Recognition of an Alphabaculovirus endonuclease by a nanobody

An aspartate on a helix, surrounded by hydrophobic and basic side chains, marked the site on the Alphabaculovirus endonuclease where this nanobody was modelled. All structures and changes in binding described here came from computation, and none was measured.

Target sequence: MRHQSLYALYIIKTASRQYYTGISKNISQRFRQHQSGRGAKFLRSKTDLQLVYCSQNILCLGCALRVERRLKKRPISFKLKLIDRLINLEQLISFDCERNLCRK

Starting nanobody: QVQLVESGGGLVQAGGSLRLSCAASGSTFSDYNMGWYRQAPGKQREVVATSNTDDIPLYADSVKGRFTISRDNDKNTVDLQMNNLKPEDTADYYCRAMAFSRSVSQEEYWGQGTQVTVSS

Backbone model:
């Protein structure tokens, strides 16, 4: 049986109250890249980054990209609902995983 | 570390009101994302209302317009005013504090809970 690396969804809050959405197979490493200025262009000039949401590594690449796109287009109020657990990540993905590659 | 103590639960008739209070120990209370959660018998724990570090309140759809969350960073409290209570609001109510760090780890603390029973 093939092992597939799974992605986690994460959200970073900046000191200016901006919210960045990303996906990664290794959030610890990716967050350190963002903090050191070696990550996303949007975050390179930002300080005091806070990791305010981090899912478990349950998403296949296809679903991870889809969820990332959906969240990037949503207003901050929707991201706050995910951060505060008023909605769950499973509500965004379990309906949509066509290949059943996601973990649960 | 943070300790949370809830109070204000009890028995109330439908249509009535209760005010829950959560007292937190700690000098950095303003750094916590605070929330009220509830769990009815046989159901999963669910979010009721939250108050983040920017004082932005959020509410579950089932309680919007009836419940109001408020926090007092000077007294280290977060309160939940519950109006127009319904039998389906019957649950154990829990206070939660969560702090985000500049690492990948998060700190999360829960109170022991306070019971709310709404009779018809």
């Amino acid at each position: 049986m093939r092992h597939q690396s799974l992605y986690a969804l994460y959200i970073i809050k900046t000191a200016s109250r901006q919210y960045y959405t990303g996906i990664s197979k290794n959030i610890s490493q990716r967050f350190r890249q963002h903090q050191s200025g070696r990550g996303a262009k949007f975050l390179r000039s930002k300080t005091d980054l806070q990791l305010v949401y981090c899912s478990q590594n349950i998403l296949c690449l296809g679903c991870a990209l889809r969820v990332e796109r959906r969240l990037k287009k949503r207003p901050i109020s929707f991201k706050l609902k995910l951060i505060d657990r008023l909605i769950n990540l499973e509500q965004l993905i379990s309906f949509d995983c066509e290949r059943n590659l996601c973990r649960k | 570390q943070v300790q949370l103590v809830e109070s204000g639960g009890g028995l109330v008739q439908a249509g009535g009101s209760l005010r829950l209070s959560c007292a937190a120990s700690g000098s950095t209370f303003s750094d916590y994302n605070m929330g009220w959660y509830r769990q009815a018998p046989g159901k999963q724990r669910e979010v009721v209302a939250t108050s983040n570090t920017d004082d932005i309140p959020l509410y579950a759809d089932s309680v919007k317009g009836r419940f109001t969350i408020s926090r007092d960073n000077d007294k280290n409290t977060v309160d939940l005013q519950m109006n127009n209570l319904k039998p389906e609001d019957t649950a154990d109510y829990y206070c939660r504090a969560m702090a985000f760090s500049r690492s990948v780890s998060q700190e999360e603390y829960w109170g022991q809970g306070t019971q709310v029973t709404v009779s018809s």

In the starting model that aspartate, target Asp84, formed hydrogen bonds with binder Asn33 and Thr50. The binder's second antigen-binding loop, CDR2, lay against the same helix and reached target Lys13 and Arg17, while CDR3 extended past target Val52 to the helix bearing Ser28 and Gln35. All mutations were in the binder.

1. With M98R introduced, binding was predicted to improve. Binder Met98, in CDR3, had no stable partner, whereas arginine hydrogen-bonded to the backbone of target Ile83. That bond apparently outweighed the cost of bringing a positive charge near target Arg85. The mutation was carried forward.

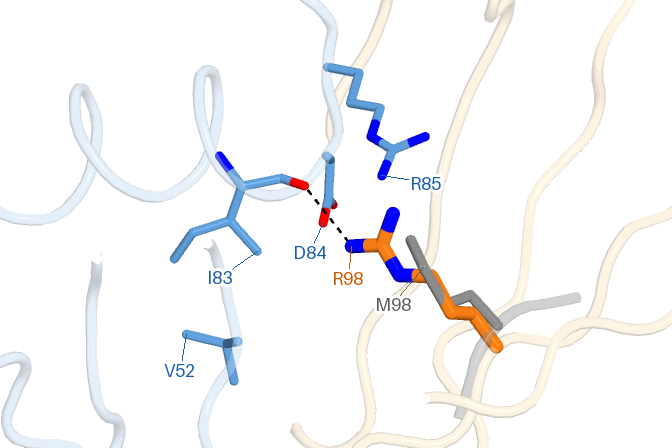
M98R, with the old side chain in gray, the new one in orange, and target Val52, Ile83, Asp84 and Arg85 in blue. In every panel, a dashed line is a polar contact in that particular model; only those that persist from model to model count as bonds in the text.

2. Predicted affinity after T50R was greatly reduced. Binder Thr50, in CDR2, had rested against target Asp84 and hydrogen-bonded to it, but the variant could not be placed reliably on the target. Although arginine complements aspartate in charge, it was probably too long for a space that threonine already filled. Threonine stayed.

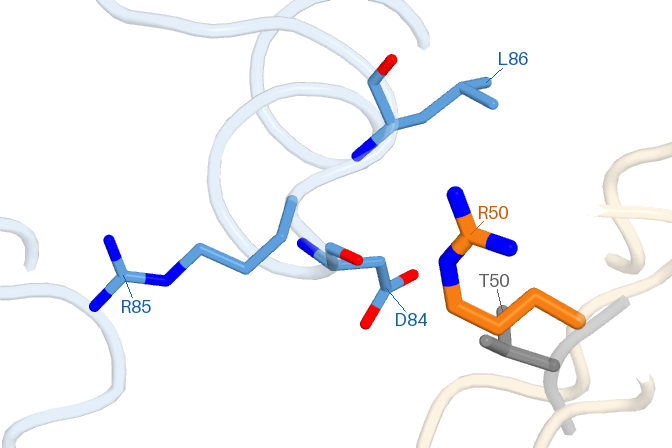
T50R beside target Asp84, Arg85 and Leu86.

3. The R102P variant's modelled grip was looser than that of the best design so far. Binder Arg102, in CDR3, had made a salt bridge with target Asp48 and a backbone hydrogen bond to target Gln35. Proline made no lasting contact, and binder Val104 lost touch with target Phe31, suggesting that the rigid ring also altered the loop. The variant was dropped.

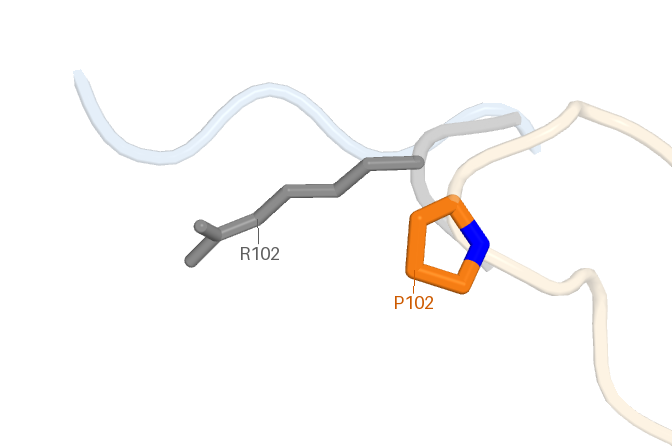
R102P, with the old binder laid onto the new pose and no target residue near enough to draw.

4. Where N33E+F100W was made, computed affinity fell steeply. Binder Asn33, in CDR1, had hydrogen-bonded to target Asp84, while Phe100, in CDR3, lay against target Gln50 and Val52, with a backbone hydrogen bond to the former. No dependable complex emerged. Glutamate may have repelled the aspartate, or tryptophan may have been too bulky, but the effects could not be separated. Neither was kept.

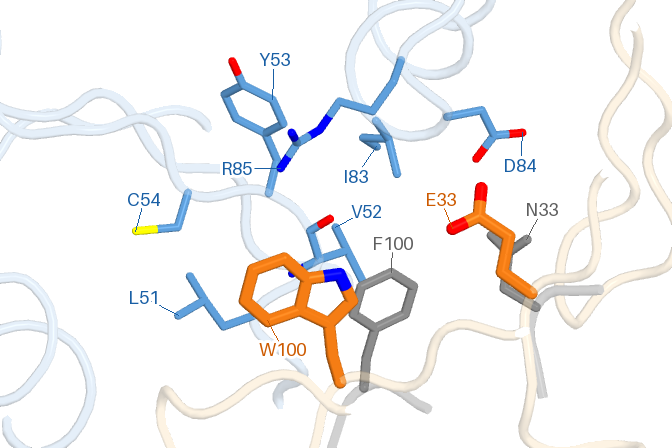
N33E+F100W with target residues including Leu51, Val52, Ile83 and Asp84.

5. Against the target, L58I+R102Q made for a much worse predicted binder. Binder Leu58, in CDR2, had nestled among target Leu80, Lys81, Asp84 and Leu86, and binder Arg102 had engaged target Gln35 and Asp48. The variant's placement was uncertain. Branching closer to the backbone at position 58, loss of charge at 102, or both could have been responsible, and the pair was discarded.

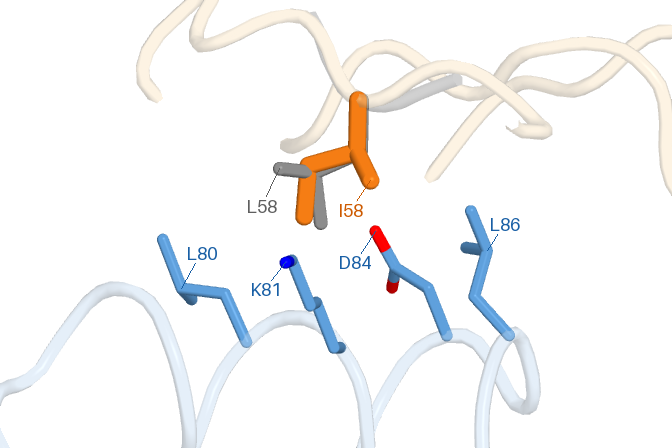
L58I among target Leu80, Lys81, Asp84 and Leu86.

6. With V104I introduced, binding was expected to stay about the same. Binder Val104, in CDR3, had touched target Ser28, Phe31 and Leu51, while isoleucine retained only Leu51. The similar hydrophobic character of the side chains may explain why the narrower contact mattered little. The best design so far kept valine.

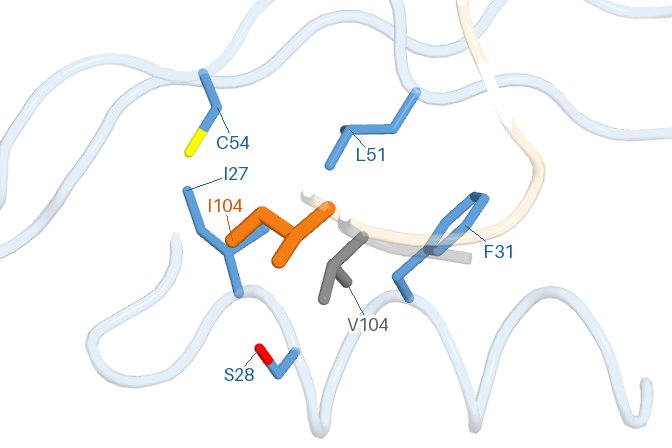
V104I with target Ile27, Ser28, Phe31, Leu51 and Cys54.

7. Computed affinity after N52L was sharply reduced. Binder Asn52, in CDR2, had only grazed target Tyr19 and Leu80, yet leucine left the nanobody without a convincing position. Such light contacts did not explain the loss, though the small polar residue may have supported the shape of the loop. Asparagine was retained.

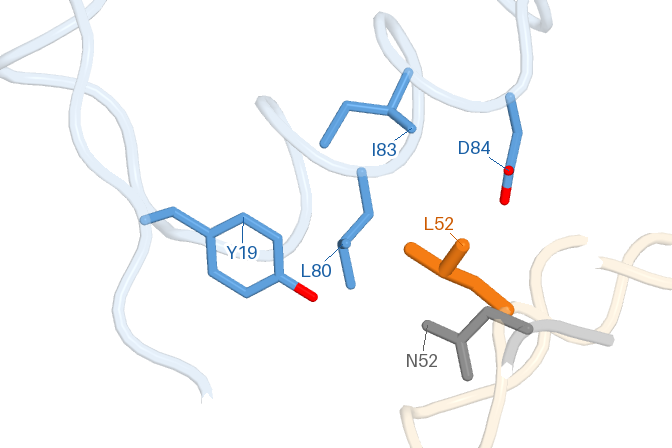
N52L near target Tyr19, Leu80, Ile83 and Asp84.

8. The Q106L variant's predicted grip was looser than before. Binder Gln106, in CDR3, had brushed target Leu51 and Val52. Leucine brushed only Leu51, and the contact between binder Val104 and target Phe31 disappeared. The added hydrophobicity brought no new packing and perhaps disturbed the loop, and the mutation was left behind.

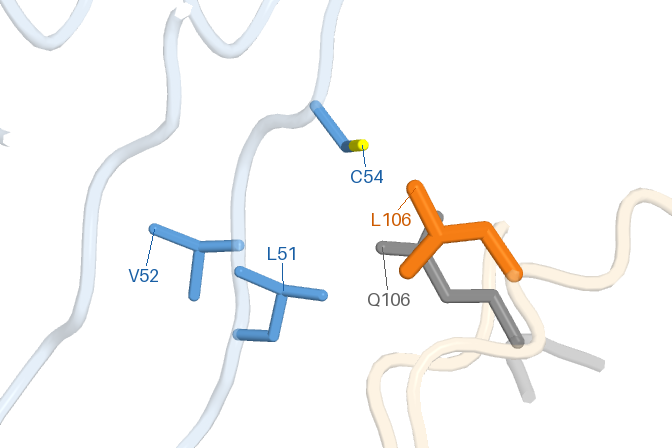
Q106L near target Leu51, Val52 and Cys54.

9. Where S103G was made, modelled affinity climbed. Binder Ser103, in CDR3, had lightly touched target Phe31 and Gln35, and glycine lightly touched Phe31 and Leu51. These contacts alone did not account for the gain, but glycine's backbone freedom may have let the loop settle more comfortably. S103G joined M98R in the best design so far.

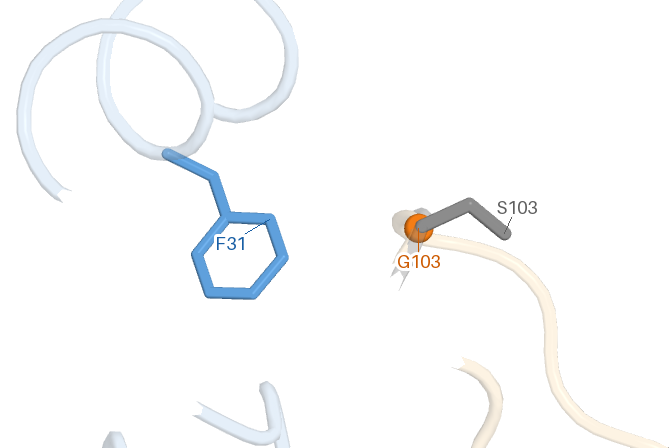
S103G beside target Phe31.

10. R98Y made for a far worse binder in the prediction. Binder Arg98 had hydrogen-bonded to the backbone of target Ile83 and leaned on target Arg85. Tyrosine bonded to target Asp84 instead, while binder Asn33 lost its own bond to that aspartate and binder Glu108 lost a salt bridge with target Arg85. The new bond seemed to come at the expense of an existing network, and arginine remained.

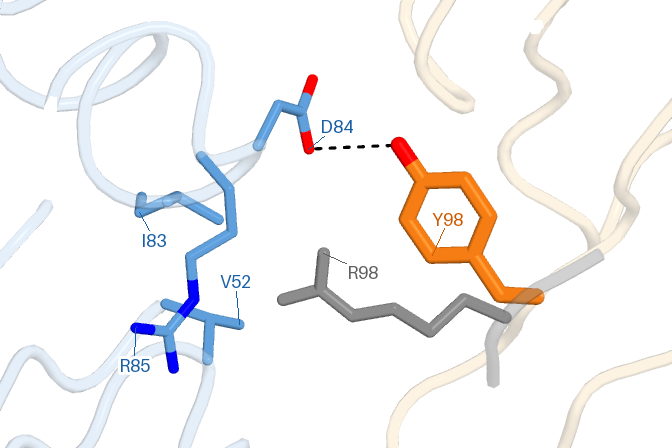
R98Y with target Val52, Ile83, Asp84 and Arg85.

11. With D54W introduced, binding was predicted to weaken greatly. Binder Asp54, in CDR2, had formed salt bridges with target Lys13 and Arg17, and the variant had no well-defined binding mode. A bulky, neutral ring presumably could not replace a carboxylate facing this basic patch. Aspartate was kept.

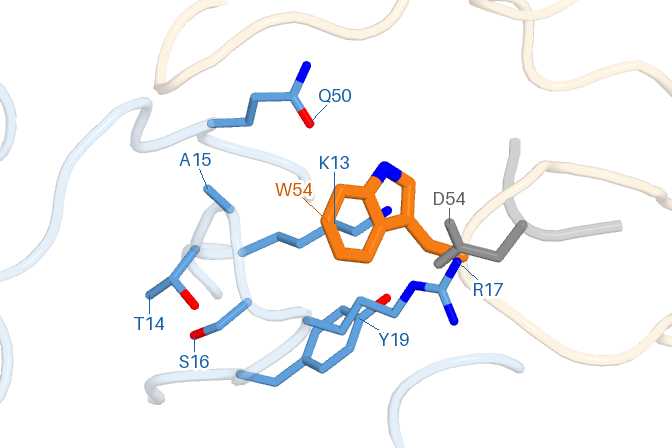
D54W, with the variant laid onto the earlier design's pose, near target residues including Lys13, Arg17 and Tyr19.

12. Expected affinity after I56K was much reduced. Binder Ile56, in CDR2, had made hydrophobic contact with target Leu80, but the lysine variant gave no trustworthy arrangement. Placing a charge against that leucine probably cost hydration with nothing in return. The mutation was rejected.

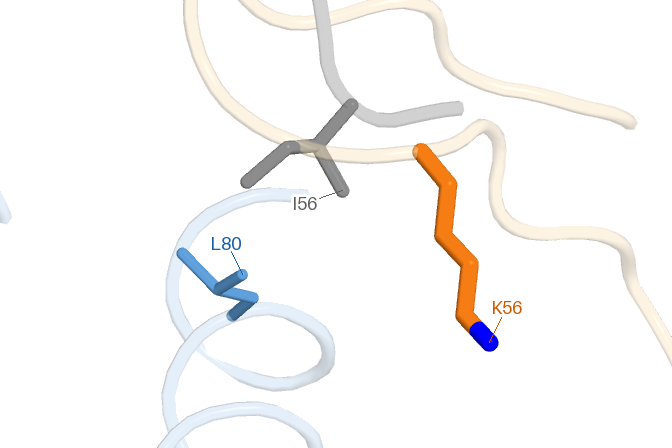
I56K beside target Leu80.

13. The R98E+F100P variant's computed grip was far looser than before. In CDR3, Arg98 had engaged target Ile83 and Arg85, and Phe100 had covered target Gln50 and Val52. The new complex was too uncertain to assign contacts. Glutamate cannot donate arginine's hydrogen bond, and proline removes an aromatic surface while constraining the backbone, so either could have contributed. Both were dropped.

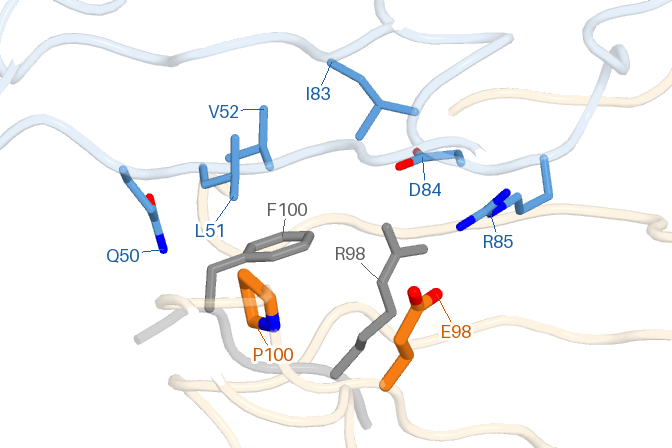
R98E+F100P with target residues including Gln50, Val52, Ile83 and Arg85.

14. Where A99Y+V104I was made, predicted affinity rose. Neither alanine nor tyrosine at CDR3 position 99 made a persistent target contact, and binder Ile104 met target Ser28, Phe31 and Leu51 just as valine had. Nearby, however, binder Arg102 gained contact with target Gln50, and binder Gly103 formed a backbone-to-backbone hydrogen bond with target Leu51, suggesting a better seated loop. V104I alone had been neutral, which hinted at a role for tyrosine, but that comparison preceded S103G and left the credit unsettled. Both mutations were carried forward.

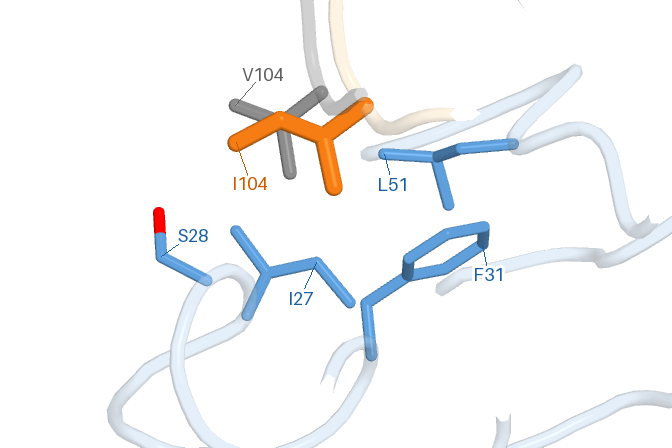
V104I with target Ile27, Ser28, Phe31 and Leu51.

15. Against the target, R102E made for a much poorer modelled binder. Binder Arg102 had lain against target Asp48 and Gln50, with a backbone hydrogen bond to Gln35. Glutamate held none of these, plausibly because the aspartate repelled it. Farther away, binder Thr53 lost a hydrogen bond to target Lys13, and binder Arg98 no longer rested on target Arg85. Arginine stayed.

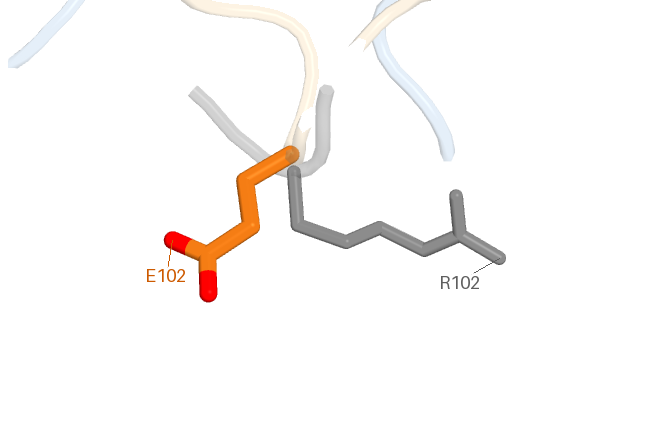
R102E, with the old binder superimposed on the new pose and no target residue within drawing range.

16. With L58W introduced, binding was computed to weaken severely. Binder Leu58 had fitted among target Leu80, Lys81, Asp84 and Leu86, whereas tryptophan met target Arg85 and the nanobody shifted. Binder Arg98 gained contact with target Asp84, but binder Thr50 and Ile56 parted from target Asp84 and Leu80, respectively. The indole was probably too large for the leucine's niche, and it was not retained.

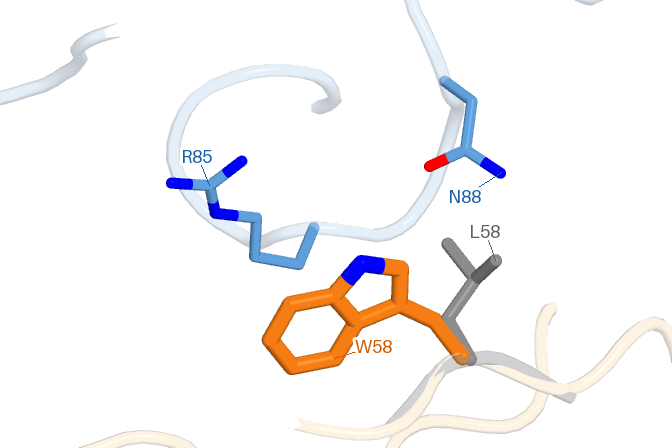
L58W, with the old binder laid onto the new pose, near target Arg85 and Asn88.

17. Predicted affinity after L58F was greatly reduced. Where binder Leu58 had sat against the patch around target Leu80 and Leu86, phenylalanine yielded no credible docking geometry. Together with the tryptophan result, this suggested that shape mattered here as well as hydrophobicity. Leucine remained.

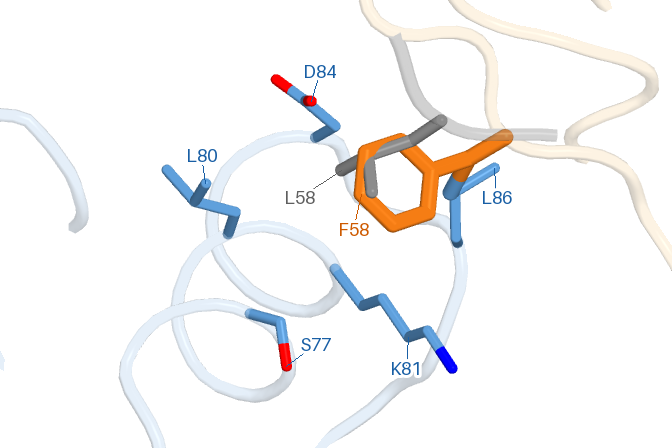
L58F with target Ser77, Leu80, Lys81, Asp84 and Leu86.

The best design overall was variant 14, carrying M98R+A99Y+S103G+V104I. It was predicted to bind far better than the starting nanobody, and its interface was modelled with confidence.

Final nanobody: QVQLVESGGGLVQAGGSLRLSCAASGSTFSDYNMGWYRQAPGKQREVVATSNTDDIPLYADSVKGRFTISRDNDKNTVDLQMNNLKPEDTADYYCRARYFSRGISQEEYWGQGTQVTVSS

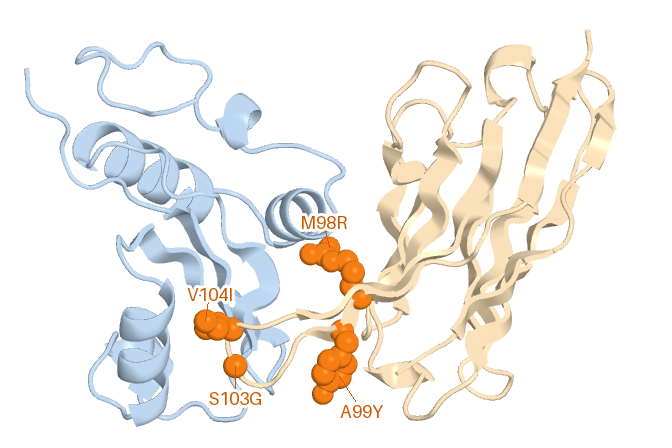
The final complex, with the target in pale blue, the binder in pale orange, and side chains that differ from the start as orange spheres.

The predictions favored a binder that met target Asp84 with compact, neutral hydrogen-bonding residues, Asn33 and Thr50, and covered the adjoining hydrophobic surface with aliphatic Ile56 and Leu58. They also favored keeping Asn52 in CDR2, with acidic Asp54 facing target Lys13 and Arg17. In CDR3 they preferred Arg98 reaching the backbone of target Ile83, Arg102 beside target Asp48, and glycine at 103. Valine or isoleucine served at 104, the latter accompanied by Tyr99 in the best design. Binder Phe100 supplied aromatic contact with target Val52, although it was never changed alone. The changes to avoid, by these predictions, were added bulk or charge in the closely fitted CDR2, aromatic rings at 58, tyrosine at 98, proline or an acid at 102, and leucine in place of the lightly touching polar residues at 52 and 106.